# Fitting a minibinder to a YbjN domain

How does a small protein grip a surface where greasy and charged side chains sit side by side? That is the problem posed by our target, a YbjN domain-containing protein from Myxococcia. The site is built largely from strands, and it mixes valine, isoleucine and leucine with histidines, acids and bases. A partner has to cover the hydrocarbon while compensating any polar group it takes out of water.

Here is the target: MPTWTDIRDHARSSYKLAEEHEHGFKVVFEYPGGRLQAVIVTHYHAMGRAWVDFSSACCRVGRLEPTAALQQSFNLAVGSLCLDGDVYVVRHTVLLNEFQLADLELFMHAVARAADQIEQALPMYEPASEPALDAEEELA

Our binder has 65 residues, with an opening loop followed by two helices, and it starts like this: GPRQYVLSGYDWRPLTAAWRRYQKAFDEGAPEDVRLAAYLDFRAALRDWIVWNFDLAQRLARKRR

Predicted complex (target, then binder):
Amino acid sequence: MPTWTDIRDHARSSYKLAEEHEHGFKVVFEYPGGRLQAVIVTHYHAMGRAWVDFSSACCRVGRLEPTAALQQSFNLAVGSLCLDGDVYVVRHTVLLNEFQLADLELFMHAVARAADQIEQALPMYEPASEPALDAEEELA
Amino acid sequence: GPRQYVLSGYDWRPLTAAWRRYQKAFDEGAPEDVRLAAYLDFRAALRDWIVWNFDLAQRLARKRR
């Protein structure tokens, strides 16, 4: 049975982790057209068990009608479309002690791709105000 | 293949603290109302981190287009 450390070490071998913390890590995927999609992986206890949670934000609540969101969620093989506050999130959870390390990339890519594809299929685009660019890198 | 980024500027320490409080409450068998409150605090902090990352990724994608 893998531990959380085993999962994190496996992720380090497959990806450059954009963030890494005691509670989890982040990977950012780039898709054609310069689109970026973050996947947040966390671990926590619930219902007497340990879980691994894959989450990737998709769009704000105003971009997708809730009934349509439920219908889109039904079509997903991996993950479900959830409303977390005012953001739709594709979320997939797996029992830690049943987790297969070989499935890490499957879950990462499935969640990220679903979130990206749902956002691309939105019938209306409402561009946000254009903020000042504020990108930071920790490398010298 | 996916491109990995190293991003900073988010103060993740409140999230880690909320996560530790929830893990401790669960592991010690705290009363249900205490565990629920700690869980909701953890979820709220996690949501803030997810939303911050979503907003950042959108801004970086716009710059790169």
């Amino acid at each position: 049975m893998p531990t959380w450390t085993d999962i994190r070490d496996h992720a380090r071998s497959s990806y450059k982790l954009a963030e890494e913390h005691e509670h989890g890590f982040k990977v950012v995927f780039e898709y054609p057209g310069g689109r970026l999609q973050a996947v947040i992986v966390t671990h926590y206890h619930a219902m007497g068990r340990a879980w691994v949670d894959f989450s990737s934000a998709c769009c704000r609540v105003g971009r997708l009608e809730p009934t349509a969101a439920l219908q889109q969620s039904f079509n997903l093989a991996v993950g479900s479309l959830c409303l977390d506050g005012d953001v739709y999130v594709v979320r997939h959870t797996v029992l830690l002690n049943e987790f297969q390390l070989a499935d890490l990339e499957l879950f990462m890519h499935a969640v990220a791709r679903a979130a990206d594809q749902i956002e691309q299929a939105l019938p209306m685009y409402e561009p946000a105000s254009e903020p000042a660019l504020d990108a930071e890198e920790e490398l010298a | 293949g996916p491109r990995q980024y190293v991003l900073s500027g988010y103060d993740w320490r409140p999230l880690t603290a909320a996560w530790r409080r929830y893990q401790k409450a669960f592991d010690e068998g705290a009363p249900e109302d205490v565990r629920l409150a700690a869980y909701l605090d953890f979820r709220a902090a996690l949501r803030d981190w997810i939303v911050w990352n979503f907003d950042l990724a959108q801004r970086l994608a716009r710059k790169r287009r």

All the structures and binding effects here are computed, so treat them as presumably sensible estimates and not as measurements. We go through a ranked series of variants, comparing each step with the best design so far, which we call the baseline.

## Step 1: The loop and both helices

In the prediction, p.Ser8Asp + p.Gln23Met + p.Leu60Asp seems to hurt binding. The variant has no reliable placement on the target, so we can inspect only the old contacts. Binder Ser8 grazes target Glu136, binder Gln23 hydrogen-bonds to the side chain and backbone of target His45, and binder Leu60 rests on target Leu36 and Ala135. Methionine cannot reproduce glutamine's hydrogen bonding, which may matter, but we cannot separate the three swaps. We keep the starting design.

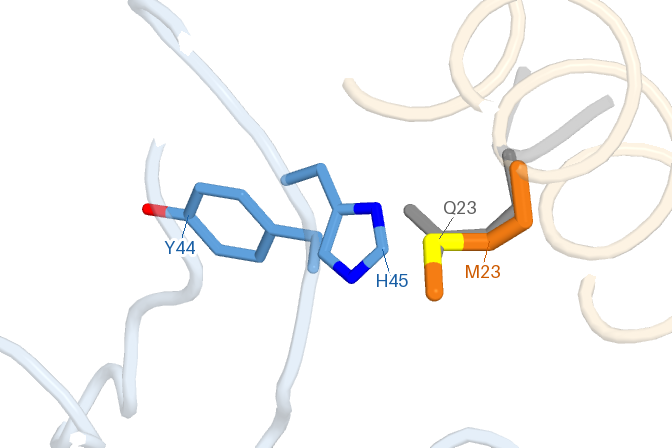
The p.Gln23Met site beside target Tyr44 and His45, with the old side chain in gray, the new one in orange and target residues in blue. Dashes in these pictures mark polar contacts in a single prediction; the text follows the consensus of the predictions, so the two can differ.

## Step 2: Position 53

The predicted effect of p.Asn53Ser is improved target engagement relative to the baseline. At this position in the binder's second helix, asparagine and serine both touch target Lys26 and hydrogen-bond to it. Perhaps the smaller side chain makes that bond with less crowding, though the contacts offer no clear explanation. Ser53 is carried forward.

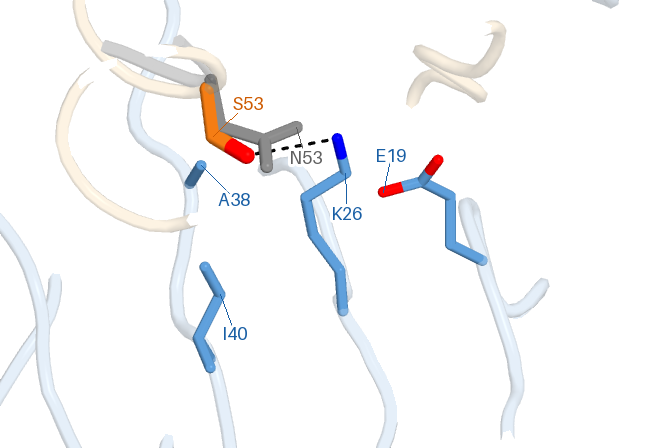
The p.Asn53Ser site with target Glu19, Lys26, Ala38 and Ile40.

## Step 3: Position 5

If the binder undergoes p.Tyr5Val, its complex with the target is expected to form far more readily. The tyrosine, in the opening loop, hydrogen-bonds to target Glu30 and leans on target Leu36. Valine instead pairs backbone to backbone with target Val28 and nestles against that residue and target Leu139. Binder Pro2 also reaches target His109.

Why might a smaller residue do more? Valine branches close to the backbone and favors an extended chain, so it plausibly helps the loop lie alongside the target's strand. Val5 joins the baseline.

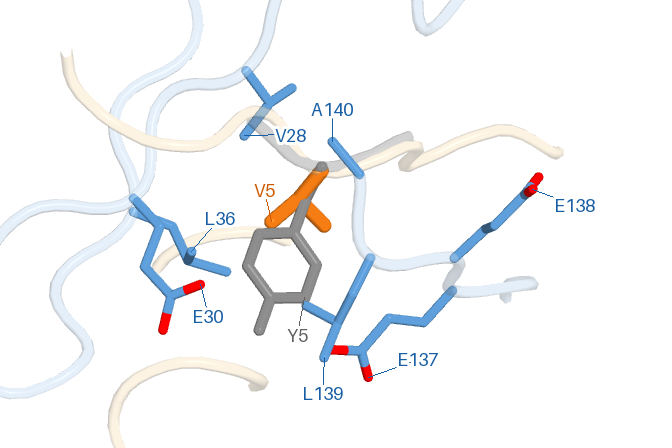
The p.Tyr5Val site with target Val28, Glu30, Leu36 and Leu139.

## Step 4: Position 8

Introduced into this binder, p.Ser8Tyr is a predicted setback for binding. The loop serine only brushes target Ala18, Glu19, Ala135 and Glu136, and tyrosine manages just a glancing contact with Glu19. Elsewhere, binder Phe42 loses touch with target Thr42. The ring apparently adds bulk without finding a surface to cover, and Ser8 stays.

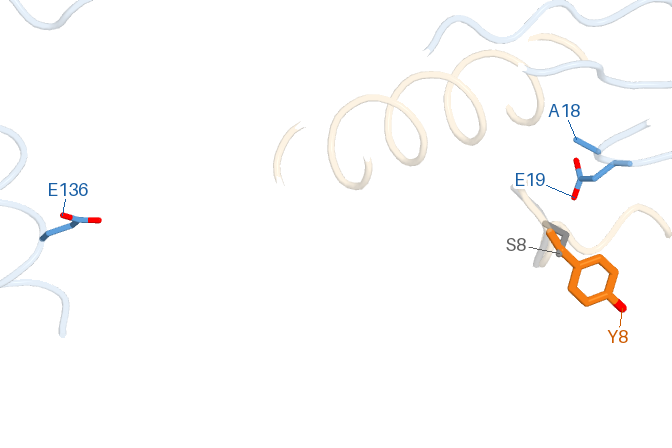
The p.Ser8Tyr site with target Ala18, Glu19 and Glu136.

## Step 5: Position 22

Now it is p.Tyr22Ile that we evaluate, and the result is modelled to bind about as tightly as the baseline. In the first helix, isoleucine preserves tyrosine's contact with target His45 but gives up the hydrogen bond to its backbone. Binder Leu15 and Thr16 let go of target His23, while binder Tyr39 picks up target Tyr44 and Ala46. Gains and losses may simply cancel. The swap is not retained.

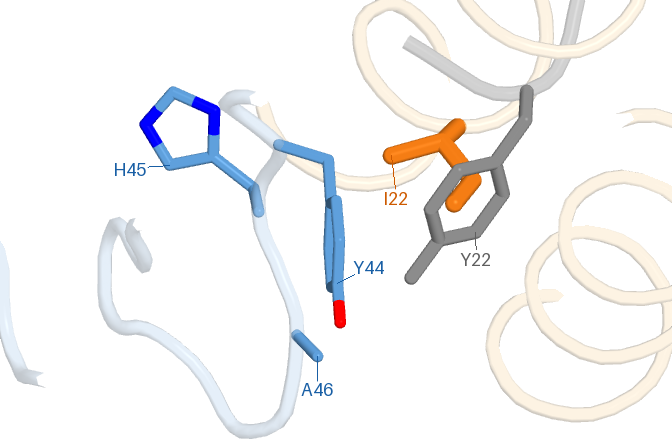
The p.Tyr22Ile site with target Tyr44, His45 and Ala46.

## Step 6: Positions 4, 49 and 63

The combination p.Gln4Thr + p.Trp49Lys + p.Lys63Glu seems to hurt predicted binding. Binder Trp49, in the second helix, hydrogen-bonds to target Glu19 and spreads across target His21, His23, Phe25, Lys26 and Ile40. Lysine forms a salt bridge with Glu19 but covers only Ile40. In the loop, Thr4 lacks glutamine's hydrogen bond to the backbone of target Lys16, while binder position 63 has no lasting contact either way. Losing the broad indole ring is a likely cost, although it is not isolated here. The baseline holds.

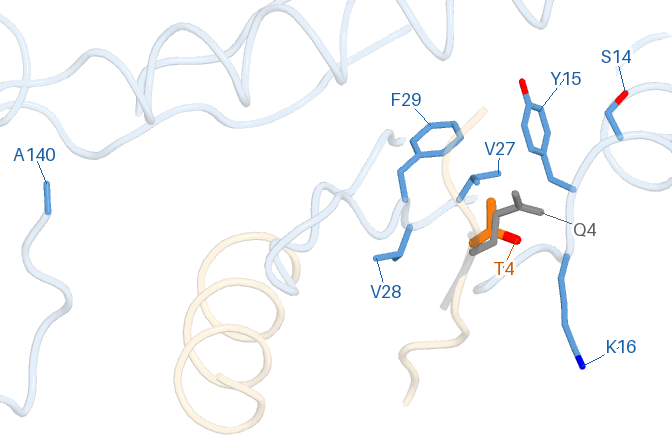
The p.Gln4Thr site with target Tyr15, Lys16, Val27 and Phe29.

## Step 7: Positions 4, 6 and 64

With p.Gln4Glu + p.Val6Ile + p.Arg64Asn, computed target engagement is reduced relative to the baseline. Binder Glu4 still lies against target Tyr15 and Phe29, but the bond to the target's Lys16 backbone disappears again. Binder Ile6 keeps contact with Lys16 and loses valine's backbone pairing with target Glu138. At the end of the second helix, Asn64 gives up arginine's salt bridges with target Glu30 and Glu137. Each swap removes something, so any could contribute, and we keep none.

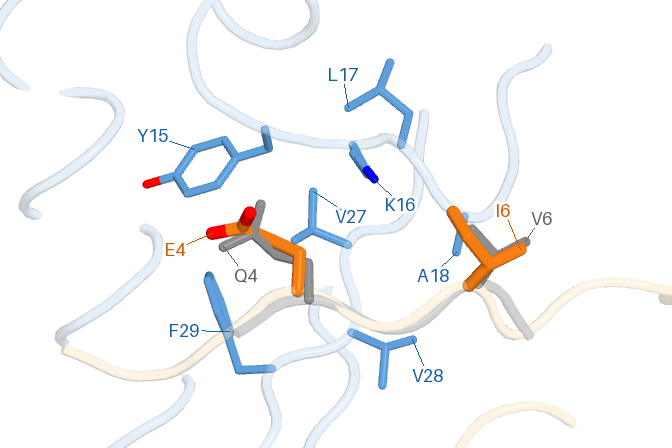
The p.Gln4Glu + p.Val6Ile sites with target Tyr15, Lys16, Ala18 and Phe29.

## Step 8: Positions 49 and 64

If we make p.Trp49Lys + p.Arg64Phe, the complex is predicted to form far less readily. Binder Lys49 again trades broad aromatic coverage for a salt bridge with target Glu19, and now it also sits near the positive charge of target Lys26. Binder Phe64 finds no stable partner where arginine has two acids and target Leu36. Lost packing, lost charge pairing and repulsion probably add up. Both swaps are dropped.

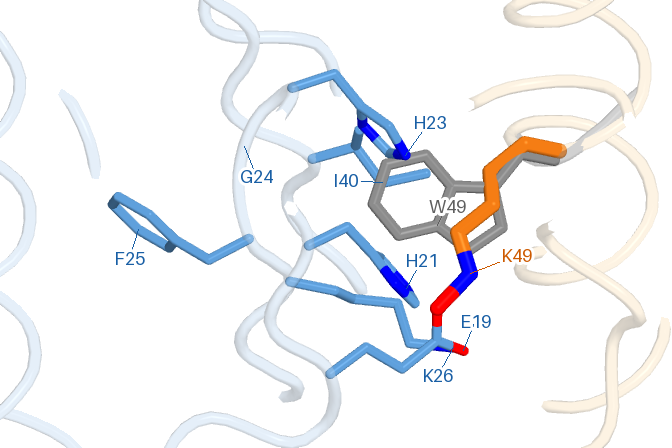
The p.Trp49Lys site with target Glu19, His21, His23, Phe25, Lys26 and Ile40.

## Step 9: Position 7

Introduced into the opening loop, p.Leu7Val is a setback for modelled binding. Leucine sits against target Val28 and Glu137, with its backbone hydrogen-bonded to target Lys26. Valine loses these interactions and touches target Glu19 instead. So the residue that suits binder position 5 does less well two places along, perhaps because it lacks leucine's reach. Leu7 remains.

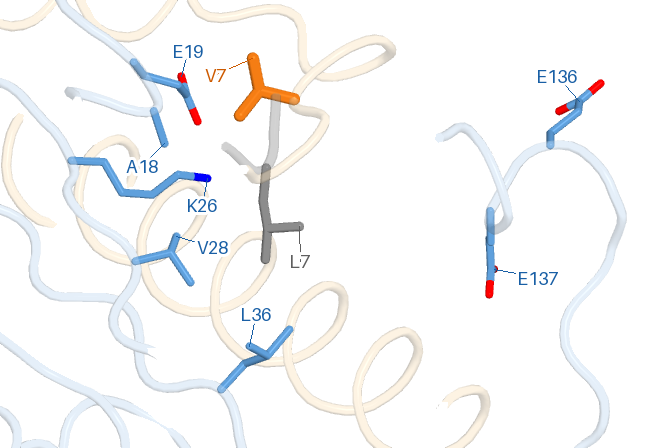
The p.Leu7Val site with target Glu19, Lys26, Val28 and Glu137.

## Step 10: Along the second helix

Here it is p.Ile50Val + p.Asp55Ser + p.Ala57Ser that we examine, and the prediction is a looser binder than the baseline. Binder positions 50 and 57 keep their respective partners, target Ile40 and Leu36. At binder position 55, a salt bridge with target Arg60 becomes a hydrogen bond, and binder Arg43 also loses its bridge to target Asp84. Weaker charge pairing is a reasonable reading, but no single swap can take the blame. The baseline is unchanged.

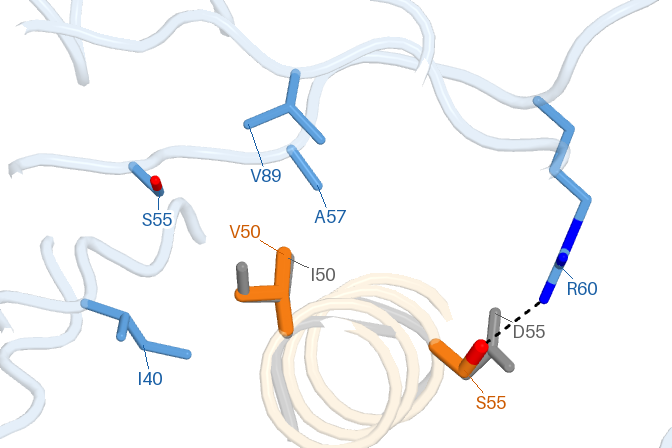
The p.Ile50Val + p.Asp55Ser sites with target Ile40, Ser55, Ala57, Arg60 and Val89.

## Step 11: Positions 10, 50 and 61

As computed, p.Tyr10Arg + p.Ile50Trp + p.Ala61His seems to hurt binding badly. Yet there are new contacts: binder Trp50 reaches target Ala57 as well as Ile40, and binder His61 hydrogen-bonds to the backbone of target Gly34. Binder position 10 loses only a faint contact with target Glu19.

Now look at the neighbors. Binder Trp49 comes away from target Phe25, and binder Val51 from target Val87. A bulky ring at position 50 may disturb the surrounding fit, though the other swaps could contribute. We discard all three.

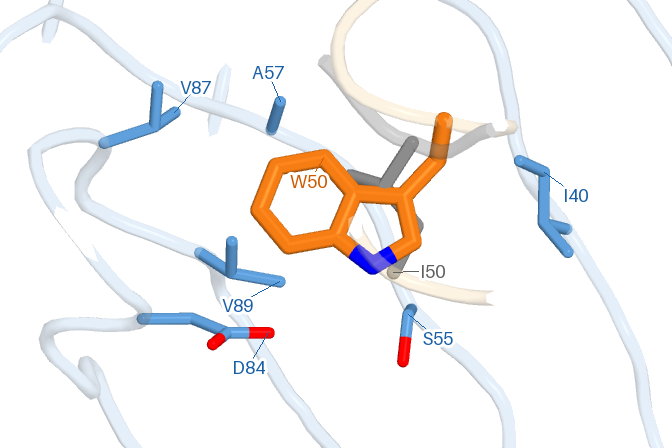
The p.Ile50Trp site with target Ile40, Ala57, Val87 and Val89.

## Step 12: Positions 5 and 56

The expected effect of p.Val5Tyr + p.Leu56Met is reduced engagement relative to the baseline. Tyrosine recovers its hydrogen bond to target Glu30, but backbone pairing is lost between binder position 5 and target Val28, and between binder Arg3 and target Glu30. In the second helix, Met56 drops leucine's contact with target Ala135. That second swap clouds the comparison, but the result agrees with step 3: valine appears to support strand pairing. We stay with Val5 and Leu56.

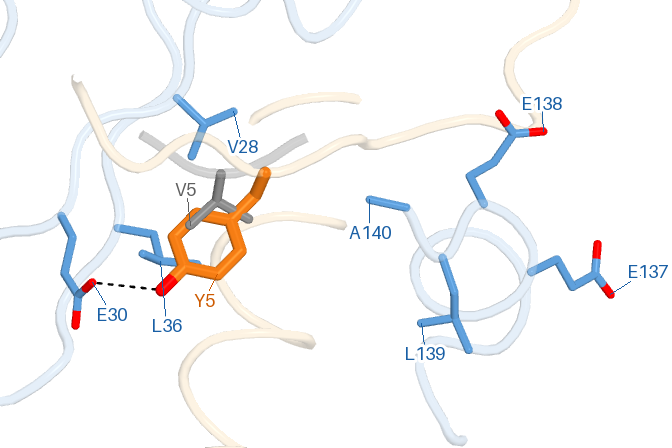
The p.Val5Tyr site with target Val28, Glu30, Leu36 and Leu139.

## Step 13: Positions 52, 54 and 62

If the second helix takes on p.Trp52Glu + p.Phe54Ile + p.Arg62Lys, the complex is predicted to form much less readily. No trustworthy arrangement of the two proteins emerges, so the new contacts are unknown. In the baseline, binder Phe54 covers target Ala57, Cys58 and Cys59, binder Trp52 touches target Ala135, and binder Arg62 pairs with target Glu130. Removing two aromatic rings could damage the interface, the binder's own fold, or both. Nothing is carried forward.

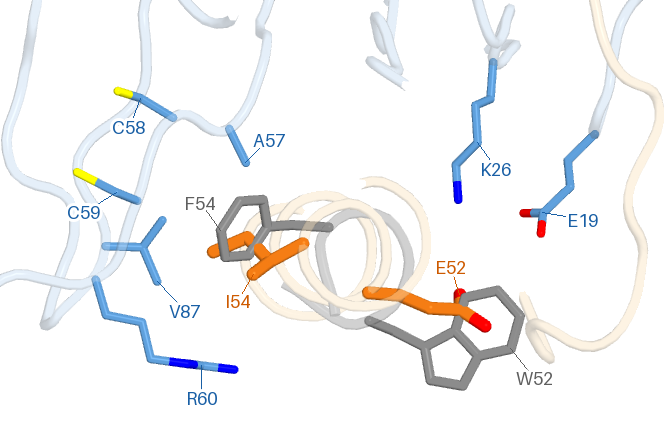
The p.Trp52Glu + p.Phe54Ile sites with target Glu19, Lys26, Ala57, Cys58 and Cys59.

## Step 14: Positions 22 and 60

Introduced together, p.Tyr22Asn + p.Leu60Glu is a predicted improvement for binding. Binder Asn22 keeps the hydrogen bond to the backbone of target His45 with a much smaller side chain. Binder Glu60 leaves leucine's partners, target Leu133 and Glu137, and just skims target Leu36. Meanwhile, binder Tyr39 settles onto target Tyr44 and Ala46, and binder Ala61 onto target Leu36.

Tyr39 gains the same contacts in step 5, so shrinking position 22 may make room, with asparagine also preserving the hydrogen bond. That remains an inference, because neither swap is tried alone. Both enter the baseline.

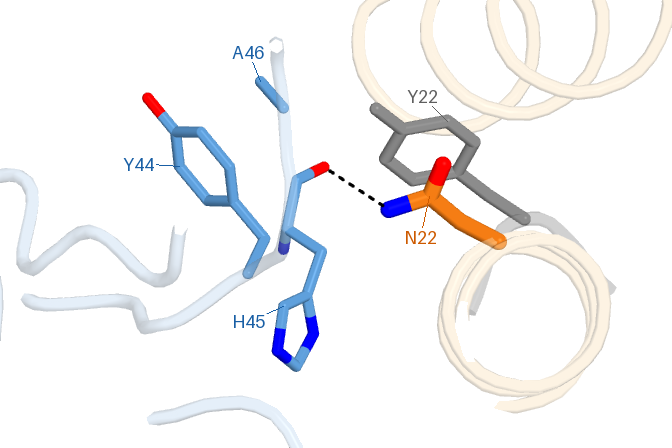
The p.Tyr22Asn site with target Tyr44, His45 and Ala46.

## Step 15: Positions 12, 23 and 42

This time it is p.Trp12Ala + p.Gln23His + p.Phe42Leu under evaluation, and the result is a tighter predicted binder than the baseline. Binder His23 keeps glutamine's hydrogen bond to target His45, adds bonds to the target's own His23 and its His43 backbone, and lies against all three. Binder Leu42 maintains contact with target Tyr44, while binder Ala12 largely withdraws from target His21. A ring that can both pack and hydrogen-bond looks well suited to this histidine cluster, though the credit belongs to the trio. We keep all three.

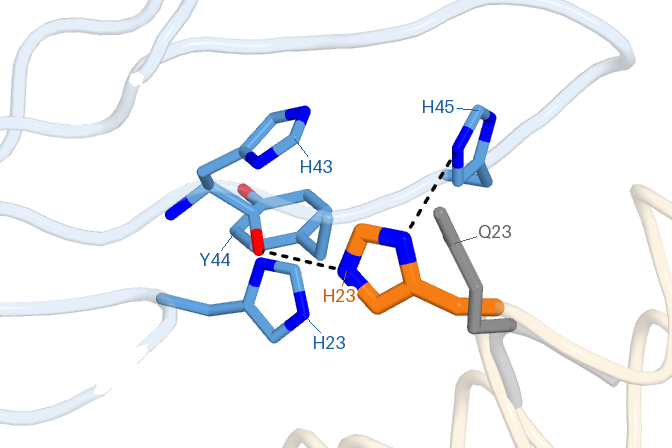
The p.Gln23His site with target His23, His43, Tyr44 and His45.

## Step 16: Position 36

The binder swap p.Leu36Phe seems not to matter much for predicted binding. Neither side chain makes a persistent contact with the target from this part of the second helix, which probably explains the indifference. The binder keeps its leucine.

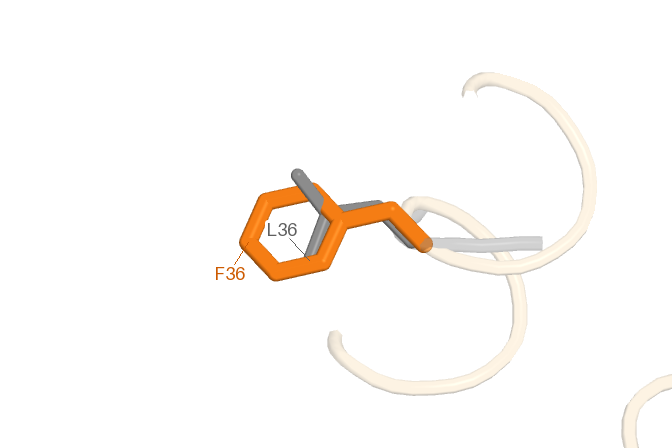
The binder's p.Leu36Phe site, with no target residue near enough to draw.

## Step 17: Positions 19 and 54

With p.Trp19Leu + p.Phe54Val, modelled engagement is reduced relative to the baseline. Binder Trp19, in the first helix, spans target His21, His23, Gly24 and Thr42 and hydrogen-bonds to the target's His43 backbone. Leucine reaches only target His23. Binder Val54 keeps target Ala57 but loses Cys58 and Cys59. Both smaller side chains cover less of the target, so either may be responsible, and neither is kept.

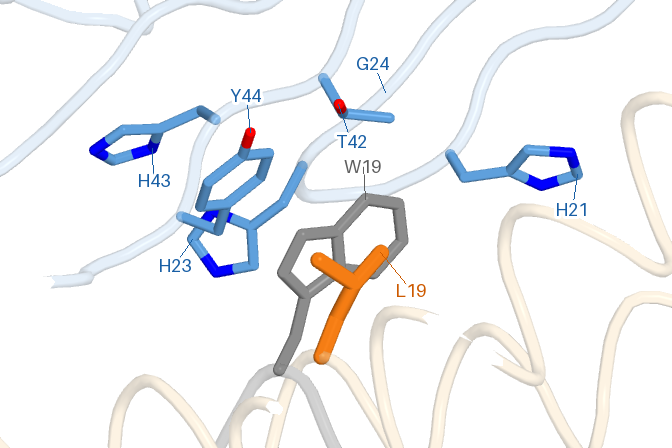
The p.Trp19Leu site with target His21, His23, Gly24, Thr42 and His43.

## What this target wants

The best design overall is the baseline from step 15: GPRQVVLSGYDARPLTAAWRRNHKAFDEGAPEDVRLAAYLDLRAALRDWIVWSFDLAQREARKRR

It carries p.Tyr5Val + p.Trp12Ala + p.Tyr22Asn + p.Gln23His + p.Phe42Leu + p.Asn53Ser + p.Leu60Glu. Its predicted binding is far better than that of the start, and its interface is modelled with confidence.

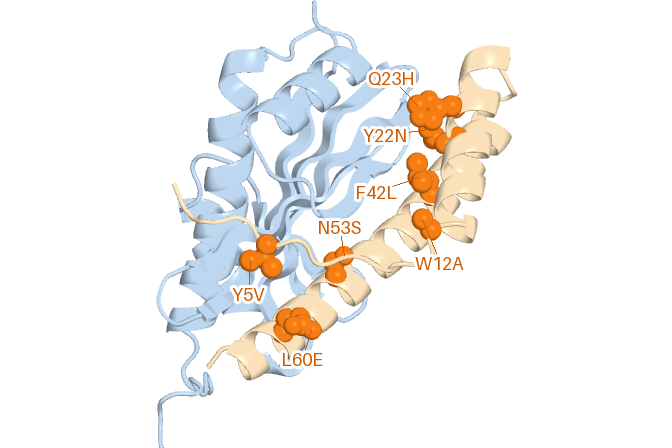
The whole final complex, with the target in pale blue, the binder in pale orange and side chains that differ from the start as orange spheres.

So what do the predictions favor? First, they favor an opening loop that pairs with the target strand at Val28 and Glu30. Single swaps support a compact, branched valine at binder position 5, the longer leucine at 7, and serine over tyrosine at 8. Binder Gln4 adds a hydrogen bond to the target's backbone.

Second, they favor a first helix that meets the target's histidines with rings and hydrogen bonds, supplied by binder Trp19, Asn22 and His23. Here the support comes from combined swaps and is less direct.

Third, they favor a second helix with broad aromatics at binder positions 49 and 54, a medium-sized hydrophobic residue at 50, and a small hydrogen-bonding serine at 53, although only the serine is tested alone. Charges flank this patch, with binder Arg43 and Arg47 facing target Asp84, and binder Asp55 facing target Arg60. Both variants that replace binder Arg64 also fare worse.

The predictions lean against shrinking the aromatics at binder positions 19 and 54, crowding position 50, breaking the loop's backbone pairing, or trading the ring of Trp49 for a salt bridge. When a swap adds a contact on this surface, check what its neighbors lose.